# Nanobody changes against the Cren protein of Ignisphaera aggregans

Target, the Cren protein (possibly a single domain of it): MGLKHKKYIYVARADGYYVKIRVLKSRTDEESRYMVIGPKVREPPLNAQVIREDQLPDKIKTELYTV

Starting nanobody (VHH), numbered sequentially like the target: EVQLVESGGGLVQAGGSLRLSCAASGRTDGLDSMGWFRQAPGKERTFVARIYFPGGHTYYADSVKGRFTISRDNAKNTVYLQMNSLKPEDTAIYYCAAAEPGYRLGRFTYWGQGTQVTVSS

Predicted complex (target, then binder):
Amino acid sequence: MGLKHKKYIYVARADGYYVKIRVLKSRTDEESRYMVIGPKVREPPLNAQVIREDQLPDKIKTELYTV
Amino acid sequence: EVQLVESGGGLVQAGGSLRLSCAASGRTDGLDSMGWFRQAPGKERTFVARIYFPGGHTYYADSVKGRFTISRDNAKNTVYLQMNSLKPEDTAIYYCAAAEPGYRLGRFTYWGQGTQVTVSS
């Protein structure tokens, strides 16, 4: 059973870019809860939820900079 | 109402070191991070380093990791960029920047006027 409604949010990178990620709220393992989507953008959509990268697992933080 | 003033730039030989300072003044109580950017002639301004005041976490561009260190004075409102093993490609105007937590979660809203760093071969 997969998620029927995807949640997309943006992560503010330390360098001032923003990266779209998908949140899989049904996952209990923190490293599998997030999927990095991209691409990096200078401005997220006006109504987008934005979080800082320091709230994310280290694996995900590393992936933010591959896009 | 924050002013940022960079200092410490100059001319240095490749392999040398410089320390940049950025002093923040005005309504600084709301800042939660400061950082450095640089702009080489004919190129876009690019990220160098950032320090978040809560937790003291630091982030670096890949091109400067292991060579540059960002730090914050315990007296607050001043950050430094220690630049070691300088290369000619580090030549640029270096800009200090500062952010408040509530504006797009720490988007840089305050910028200094820049200090020139020139690294000769």

The structures and effects on binding below come from prediction, so they are presumably reasonable guesses, but none is measured.

## Step 1: Y52H/Y59A/R104K/L105I

In CDR2, Y52 packs against target R52, and Y59 against target A14 and E53. In CDR3, R104 hydrogen-bonds to target Y18 and the backbone of target P45 and L46, while L105 rests on target V50 and I51.

Introducing Y52H/Y59A/R104K/L105I is predicted to lower binding sharply. No reliable pose emerges, and the loss cannot be assigned to one change. The starting design remains the parent.

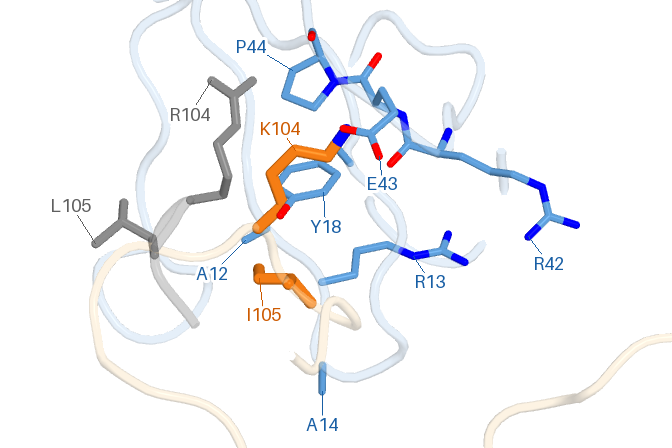
R104K and L105I overlaid on the parent's pose near target Y18, E43 and P44, with old side chains gray, new ones orange and target residues blue. Each close-up shows one of several predicted models, with close polar atoms joined by dashes; a bond that most other predictions lack is treated as absent in the text.

## Step 2: Y59L/R104K/L105K/R107Q

Three of the same contact positions change, along with CDR3's R107, which forms a salt bridge with target E43.

Adding these changes should make binding much weaker. The placement becomes uncertain. Glutamine cannot supply the salt bridge and lysine is a poor match for hydrophobic target V50 and I51, so either may contribute. The parent stays.

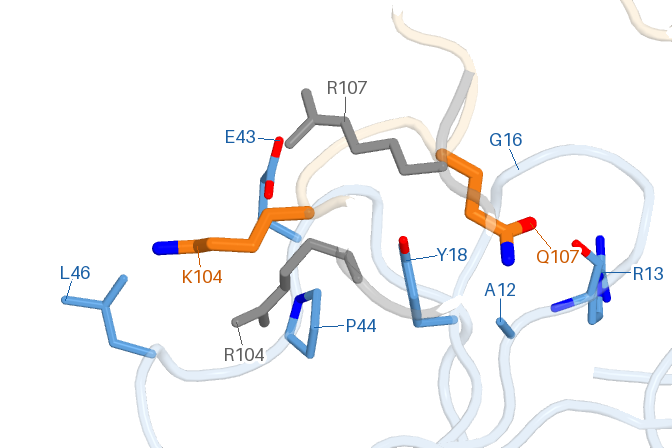
R107Q and R104K overlaid on the parent's pose, with target Y18, E43, P44 and L46.

## Step 3: D32G/Y59R/R107K/F108G

D32 in CDR1 pairs with target R52, and F108 in CDR3 grazes target A14. Y59 and R107 hold the contacts described above.

If these changes are made, binding is likely to be far poorer. No dependable complex forms in the model. Glycine removes an acid and an aromatic ring and may loosen both loops, though no cause is isolated. The set is dropped.

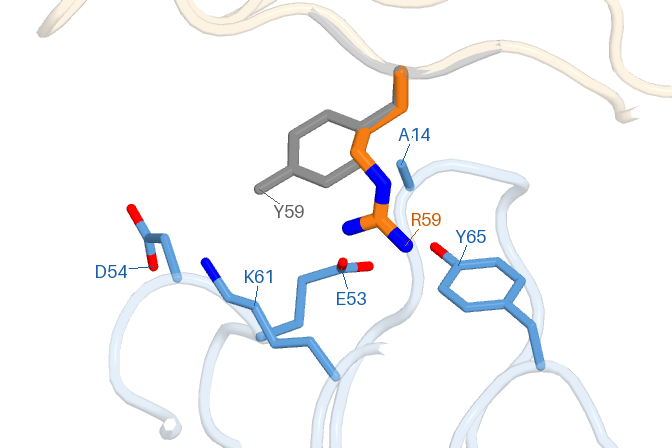
Y59R overlaid on the parent's pose, with target A14, E53, D54 and K61.

## Step 4: Y52R/Y59V/L105I/R107Y

Y52, Y59 and L105 pack against the target, and R107 pairs with target E43.

Introduce this set and the predicted result is a steep decline in binding. Again the pose is unresolved. An arginine facing target R52 could be repelled, and tyrosine offers target E43 no charge. The parent is unchanged.

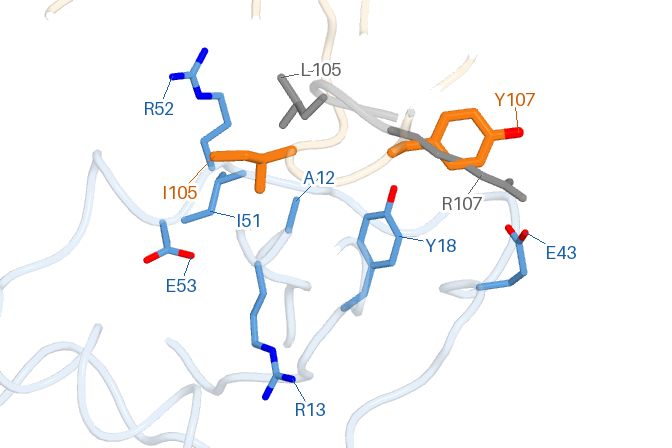
L105I and R107Y overlaid on the parent's pose, with target Y18, E43, I51 and R52.

## Step 5: P54D

The binder's P54 sits in CDR2 and has no lasting target contact.

The binder with P54D is a much stronger predicted hit than the parent. The aspartate forms a salt bridge with target R52, while L105 gains packing on that arginine and a backbone hydrogen bond to target Y18. An unused position now complements a positive charge, which probably explains the gain. This variant becomes the parent.

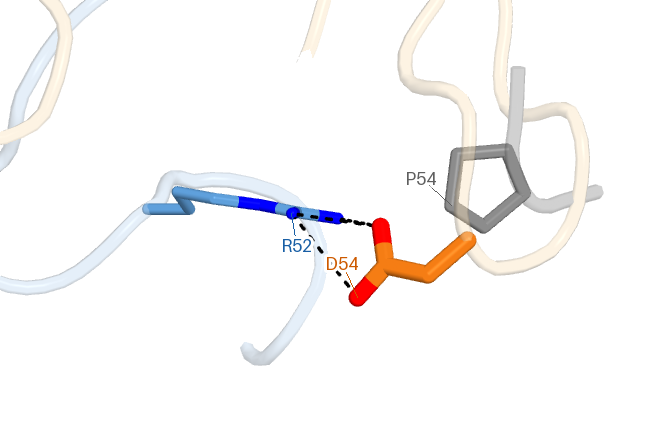
P54D beside target R52.

## Step 6: Y59R/Y103R/L105R/G106R

Y59 lies against target A14 and E53, and L105 against target V50, I51 and R52. In CDR3, Y103 has no steady contact, and G106 brushes target A12, G16 and Y18.

Introducing four arginines is expected to lower binding greatly. The model finds no convincing pose. Bulk in place of G106 and positive charge near target R52 are both plausible causes. None is kept.

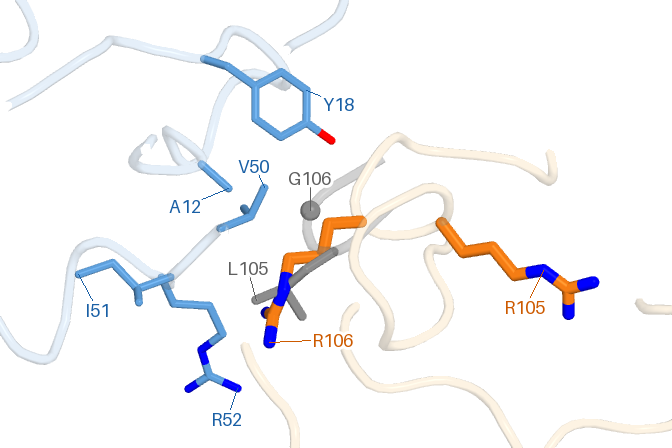
L105R and G106R overlaid on the parent's pose, with target A12, Y18, V50, I51 and R52.

## Step 7: D32E/G55N/A99S/L105P

In this parent, D32 only just reaches target R52. G55 in CDR2 and A99 in CDR3 have no steady contacts. L105 packs on target V50, I51 and R52, and its backbone bonds to target Y18.

Adding these changes should make binding tighter. The longer E32 forms a salt bridge with target R52, N55 hydrogen-bonds to target D54, and S99 stays out of contact. P105 keeps the bond to target Y18 but packs only on target V50. The new polar contacts or a stiffer CDR3 could be responsible. All four pass into the new parent.

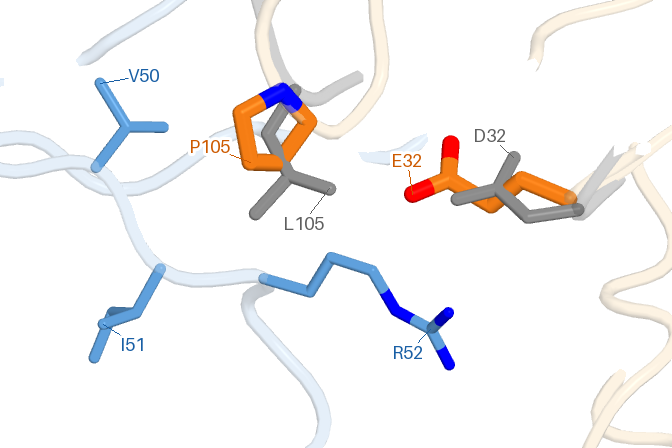
L105P and D32E with target V50, I51 and R52.

## Step 8: M34V

M34 in CDR1 makes no steady contact with the target.

If M34V is made, binding is likely to be comparable. Valine makes no contact either, which fits a position outside the interface. The parent keeps M34.

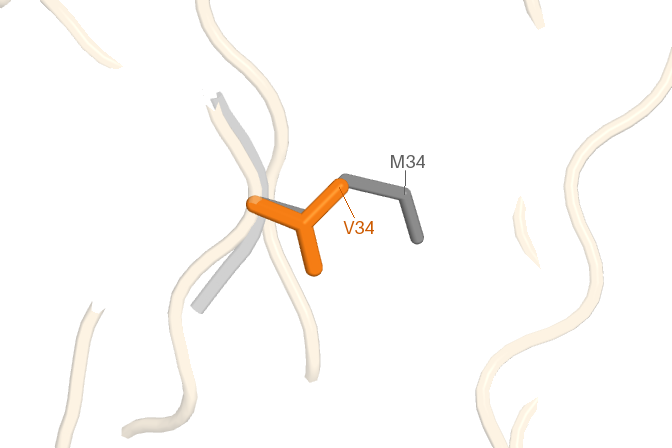
M34V, with no target residue near enough to draw.

## Step 9: Y52Q

The ring of the binder's Y52 lies against target R52.

Introduce Y52Q and the model predicts a decline in binding. Glutamine still packs on the arginine, and R104 gains a hydrogen bond to the backbone of target A48. A flexible amide probably substitutes poorly for a broad ring, which can offer arginine a cation–π interaction. Y52 stays.

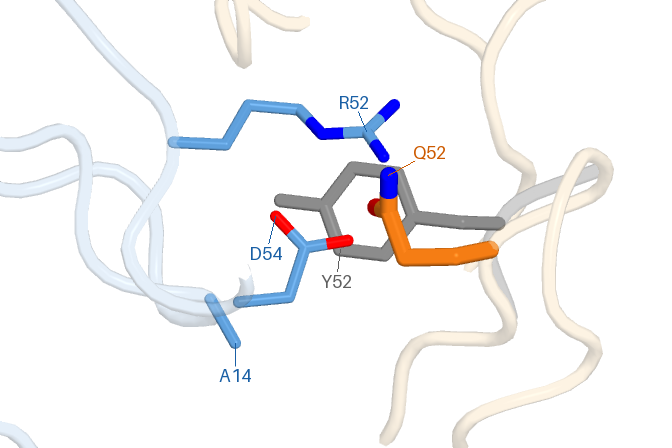
Y52Q with target A14, R52 and D54.

## Step 10: H57S

H57 in CDR2 makes only glancing contact with target D54.

The binder with H57S is predicted to be a comparable hit to the parent. Serine touches target D54 just as lightly, suggesting that the histidine ring adds little. The change is not carried forward.

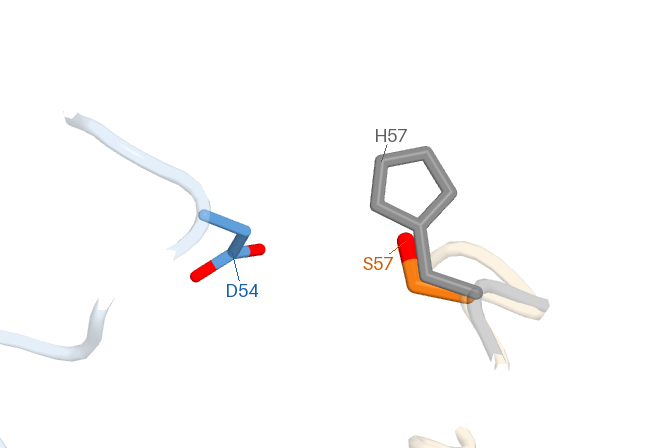
H57S beside target D54.

## Step 11: D54W

The binder's D54 pairs with target R52 but also lies near the like-charged target D54.

Introducing D54W is predicted to lower binding substantially. Tryptophan packs on target D54, and Y59 gains a hydrogen bond to target E53. However, the salt bridge goes, as do Y52's packing on target R52, N55's bond to target D54 and R107's backbone bond to target Y18. The acid seems to earn more than its repulsion costs, and the bulky ring may disturb its neighbors. The aspartate stays.

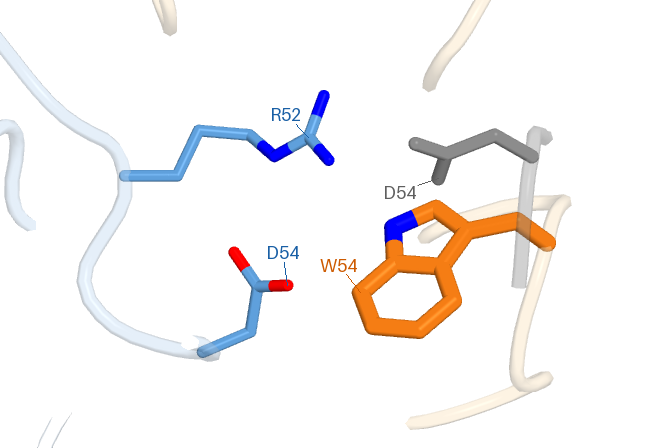
D54W with target R52 and D54.

## Step 12: E32D/Y52R/R104L/R107S

E32 and Y52 engage target R52. R104 packs on target P44 and L46 and hydrogen-bonds to the backbone of target P44, P45 and L46. R107 bonds to target Y18 and pairs with target E43.

Adding this set should make binding far weaker. No trustworthy pose remains. Leucine and serine cannot reproduce the arginines' long polar reach, but the changes facing target R52 may matter as much. The parent stands.

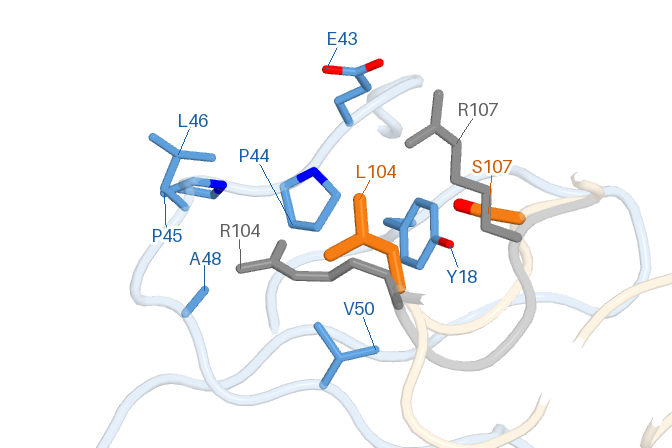
R104L and R107S overlaid on the parent's pose, with target Y18, E43, P44, P45 and L46.

## Step 13: E32P/R50Q/Y59I/R107A

R50 in CDR2 packs on target A14 and hydrogen-bonds to its backbone. E32 and R107 form salt bridges with target R52 and E43, and Y59 covers target A14 and E53.

If these changes are made, binding is likely to be much poorer. P32 loses contact, Q50 only grazes target A14, A107 only grazes target Y18, and R104 slips off target P44. I59 preserves the packing, and Y52 and H57 gain contacts with target D54. These apparently cannot offset the lost salt bridges and hydrogen bonds. The set is discarded.

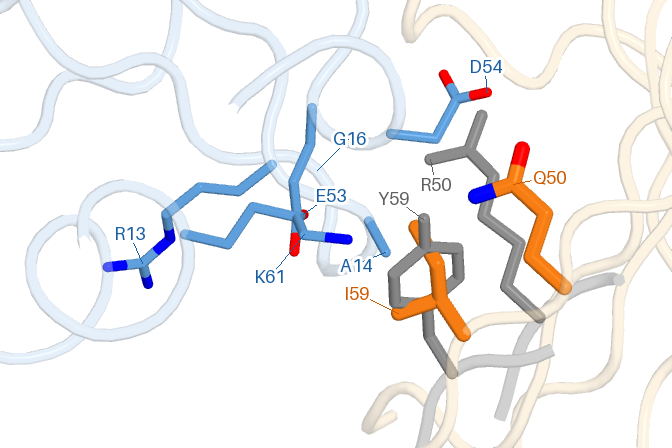
Y59I and R50Q with target R13, A14, G16 and E53.

## Step 14: F108E

F108 in CDR3 touches target A14 only lightly.

Introduce F108E and the expected result is a drop in binding. Glutamate finds no steady partner, and the pose shifts. Y103 gains packing on target V50, but P105 loses its contacts with target Y18 and V50, and R104 its bond to target P45. The ring may support the shape of CDR3, so F108 matters more than its direct contact suggests. It is retained.

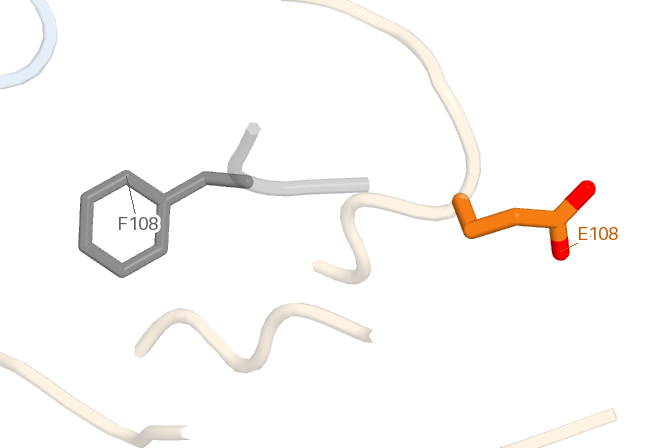
F108E with the parent overlaid on the new pose and no target residue near enough to draw.

## Step 15: R50D

R50 rests on target A14 and donates a hydrogen bond to its backbone.

The binder with R50D is a far weaker predicted hit than the parent. It cannot be placed with confidence. Aspartate is shorter, cannot donate that bond, and may be repelled by target D15. R50 stays.

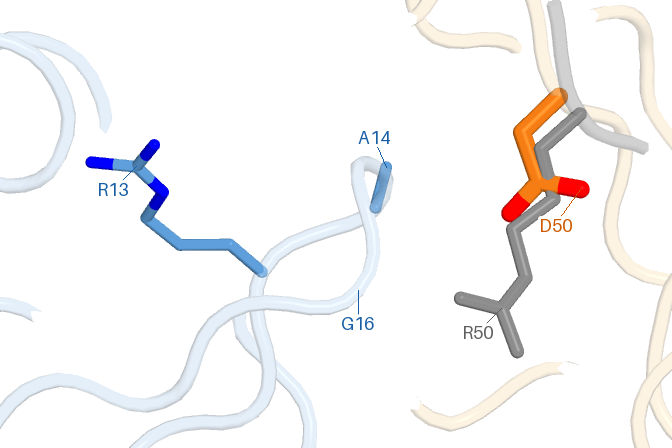
R50D with target R13, A14 and G16.

## Step 16: E32D/R50E/Y59K/P105V

E32 pairs with target R52, R50 and Y59 meet at target A14, and P105 contacts target Y18 and V50.

Introducing this set is predicted to lower binding severely. The pose is indeterminate. An acid replacing R50 is a likely contributor given step 15, although the other changes could add to the loss. The parent remains.

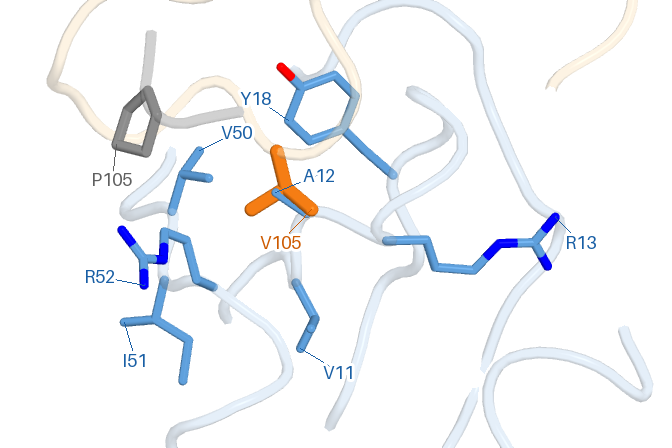
P105V overlaid on the parent's pose, with target Y18, V50, I51 and R52.

## Step 17: Y52E

Y52 packs on target R52, which already pairs with the binder's E32 and D54.

Adding Y52E should make binding much weaker. Glutamate both packs on the arginine and forms a salt bridge with it, so the contacts alone do not explain the result. Losing the ring and crowding a third acid around one positive charge may both cost. Y52 is kept.

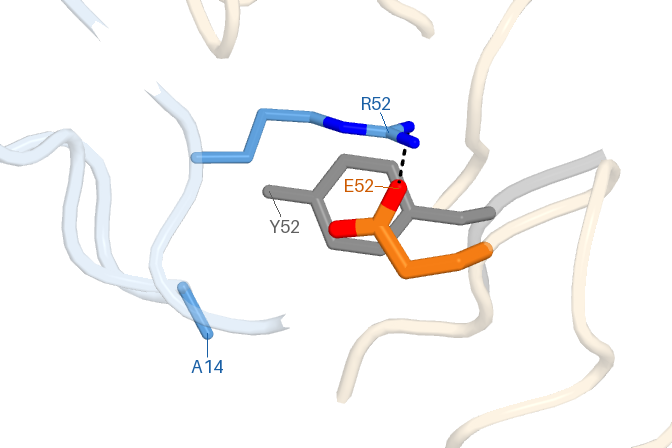
Y52E with target A14 and R52.

## Step 18: Y52A

Alanine trims the ring that covers target R52 back to a methyl group.

If Y52A is made, binding is likely to be far poorer. A52 scarcely reaches target R52 and D54. Together with the glutamine and glutamate results, this points to the aromatic surface as the useful feature. The parent keeps its tyrosine.

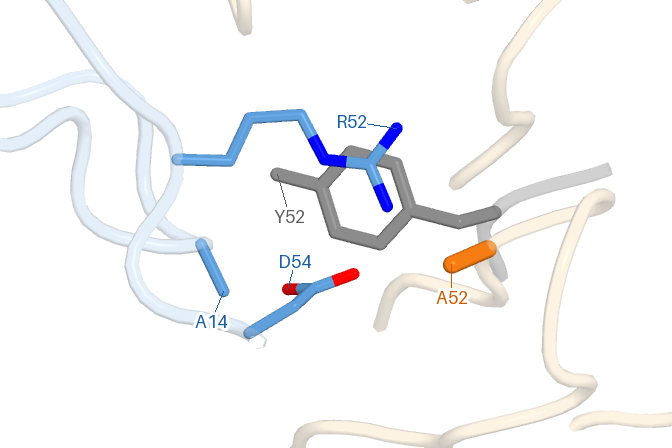
Y52A with target A14, R52 and D54.

## Step 19: G30S/H57N/E100A/P101I

G30 in CDR1 and E100 and P101 in CDR3 have no steady target contacts, while H57 brushes target D54.

Introduce these changes and the model predicts an improvement in binding. N57 still only brushes target D54, and the other three stay out of contact. The contacts do not explain the gain, which may reflect loop shape or overall charge. All four are carried forward.

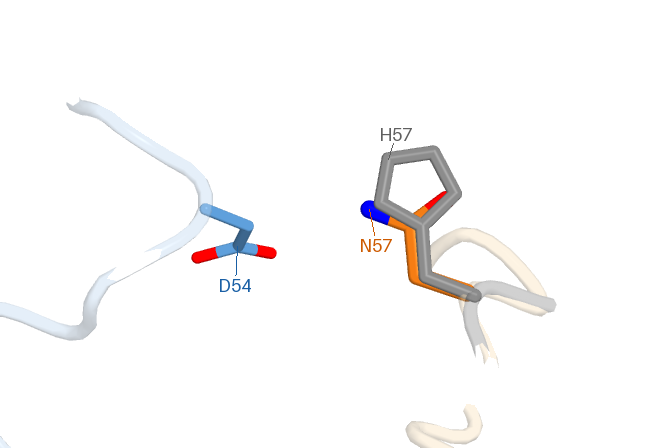
H57N beside target D54.

## The resulting design

The best design overall is G30S/D32E/P54D/G55N/H57N/A99S/E100A/P101I/L105P, combining steps 5, 7 and 19. It is predicted to bind far better than the start, with a confidently modelled interface.

Its sequence: EVQLVESGGGLVQAGGSLRLSCAASGRTDSLESMGWFRQAPGKERTFVARIYFDNGNTYYADSVKGRFTISRDNAKNTVYLQMNSLKPEDTAIYYCAASAIGYRPGRFTYWGQGTQVTVSS

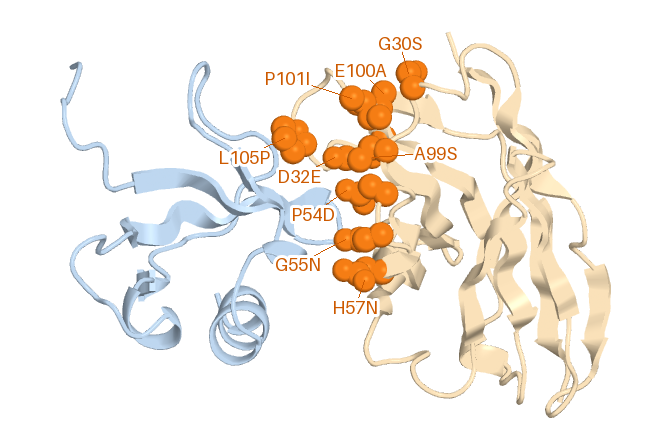
The final complex, with the target pale blue, the binder pale orange and side chains that differ from the start as orange spheres.

## What this target wants

The predictions favor surrounding target R52 with an aromatic ring at binder position 52 and acids at 32 and 54. The binder's Y52 and D54 have the clearest support from single changes. N55 adds a hydrogen bond to nearby target D54.

Around target A14, they favor a long hydrogen-bond donor, R50, flanked by packing from Y59 and framework F47, which also touches target D15. In CDR3, R104 reaches the backbone of target P45 and A48, P105 contacts target Y18 and V50, and R107 bonds to target Y18 and pairs with target E43. F108 packs on target G16 and may support the loop. F47 is never changed, and positions 32, 55, 59, 104, 105 and 107 change only in groups, so their individual requirements are less certain.

The predictions argue against acids at binder positions 50, 52 and 108, tryptophan at 54, and removing the ring at 52. Every set that replaces several established contact residues alongside Y59 or R104 fares far worse. Positions 34 and 57 appear tolerant, and the gains come from changing mostly unused or lightly used positions while the main contacts stay in place.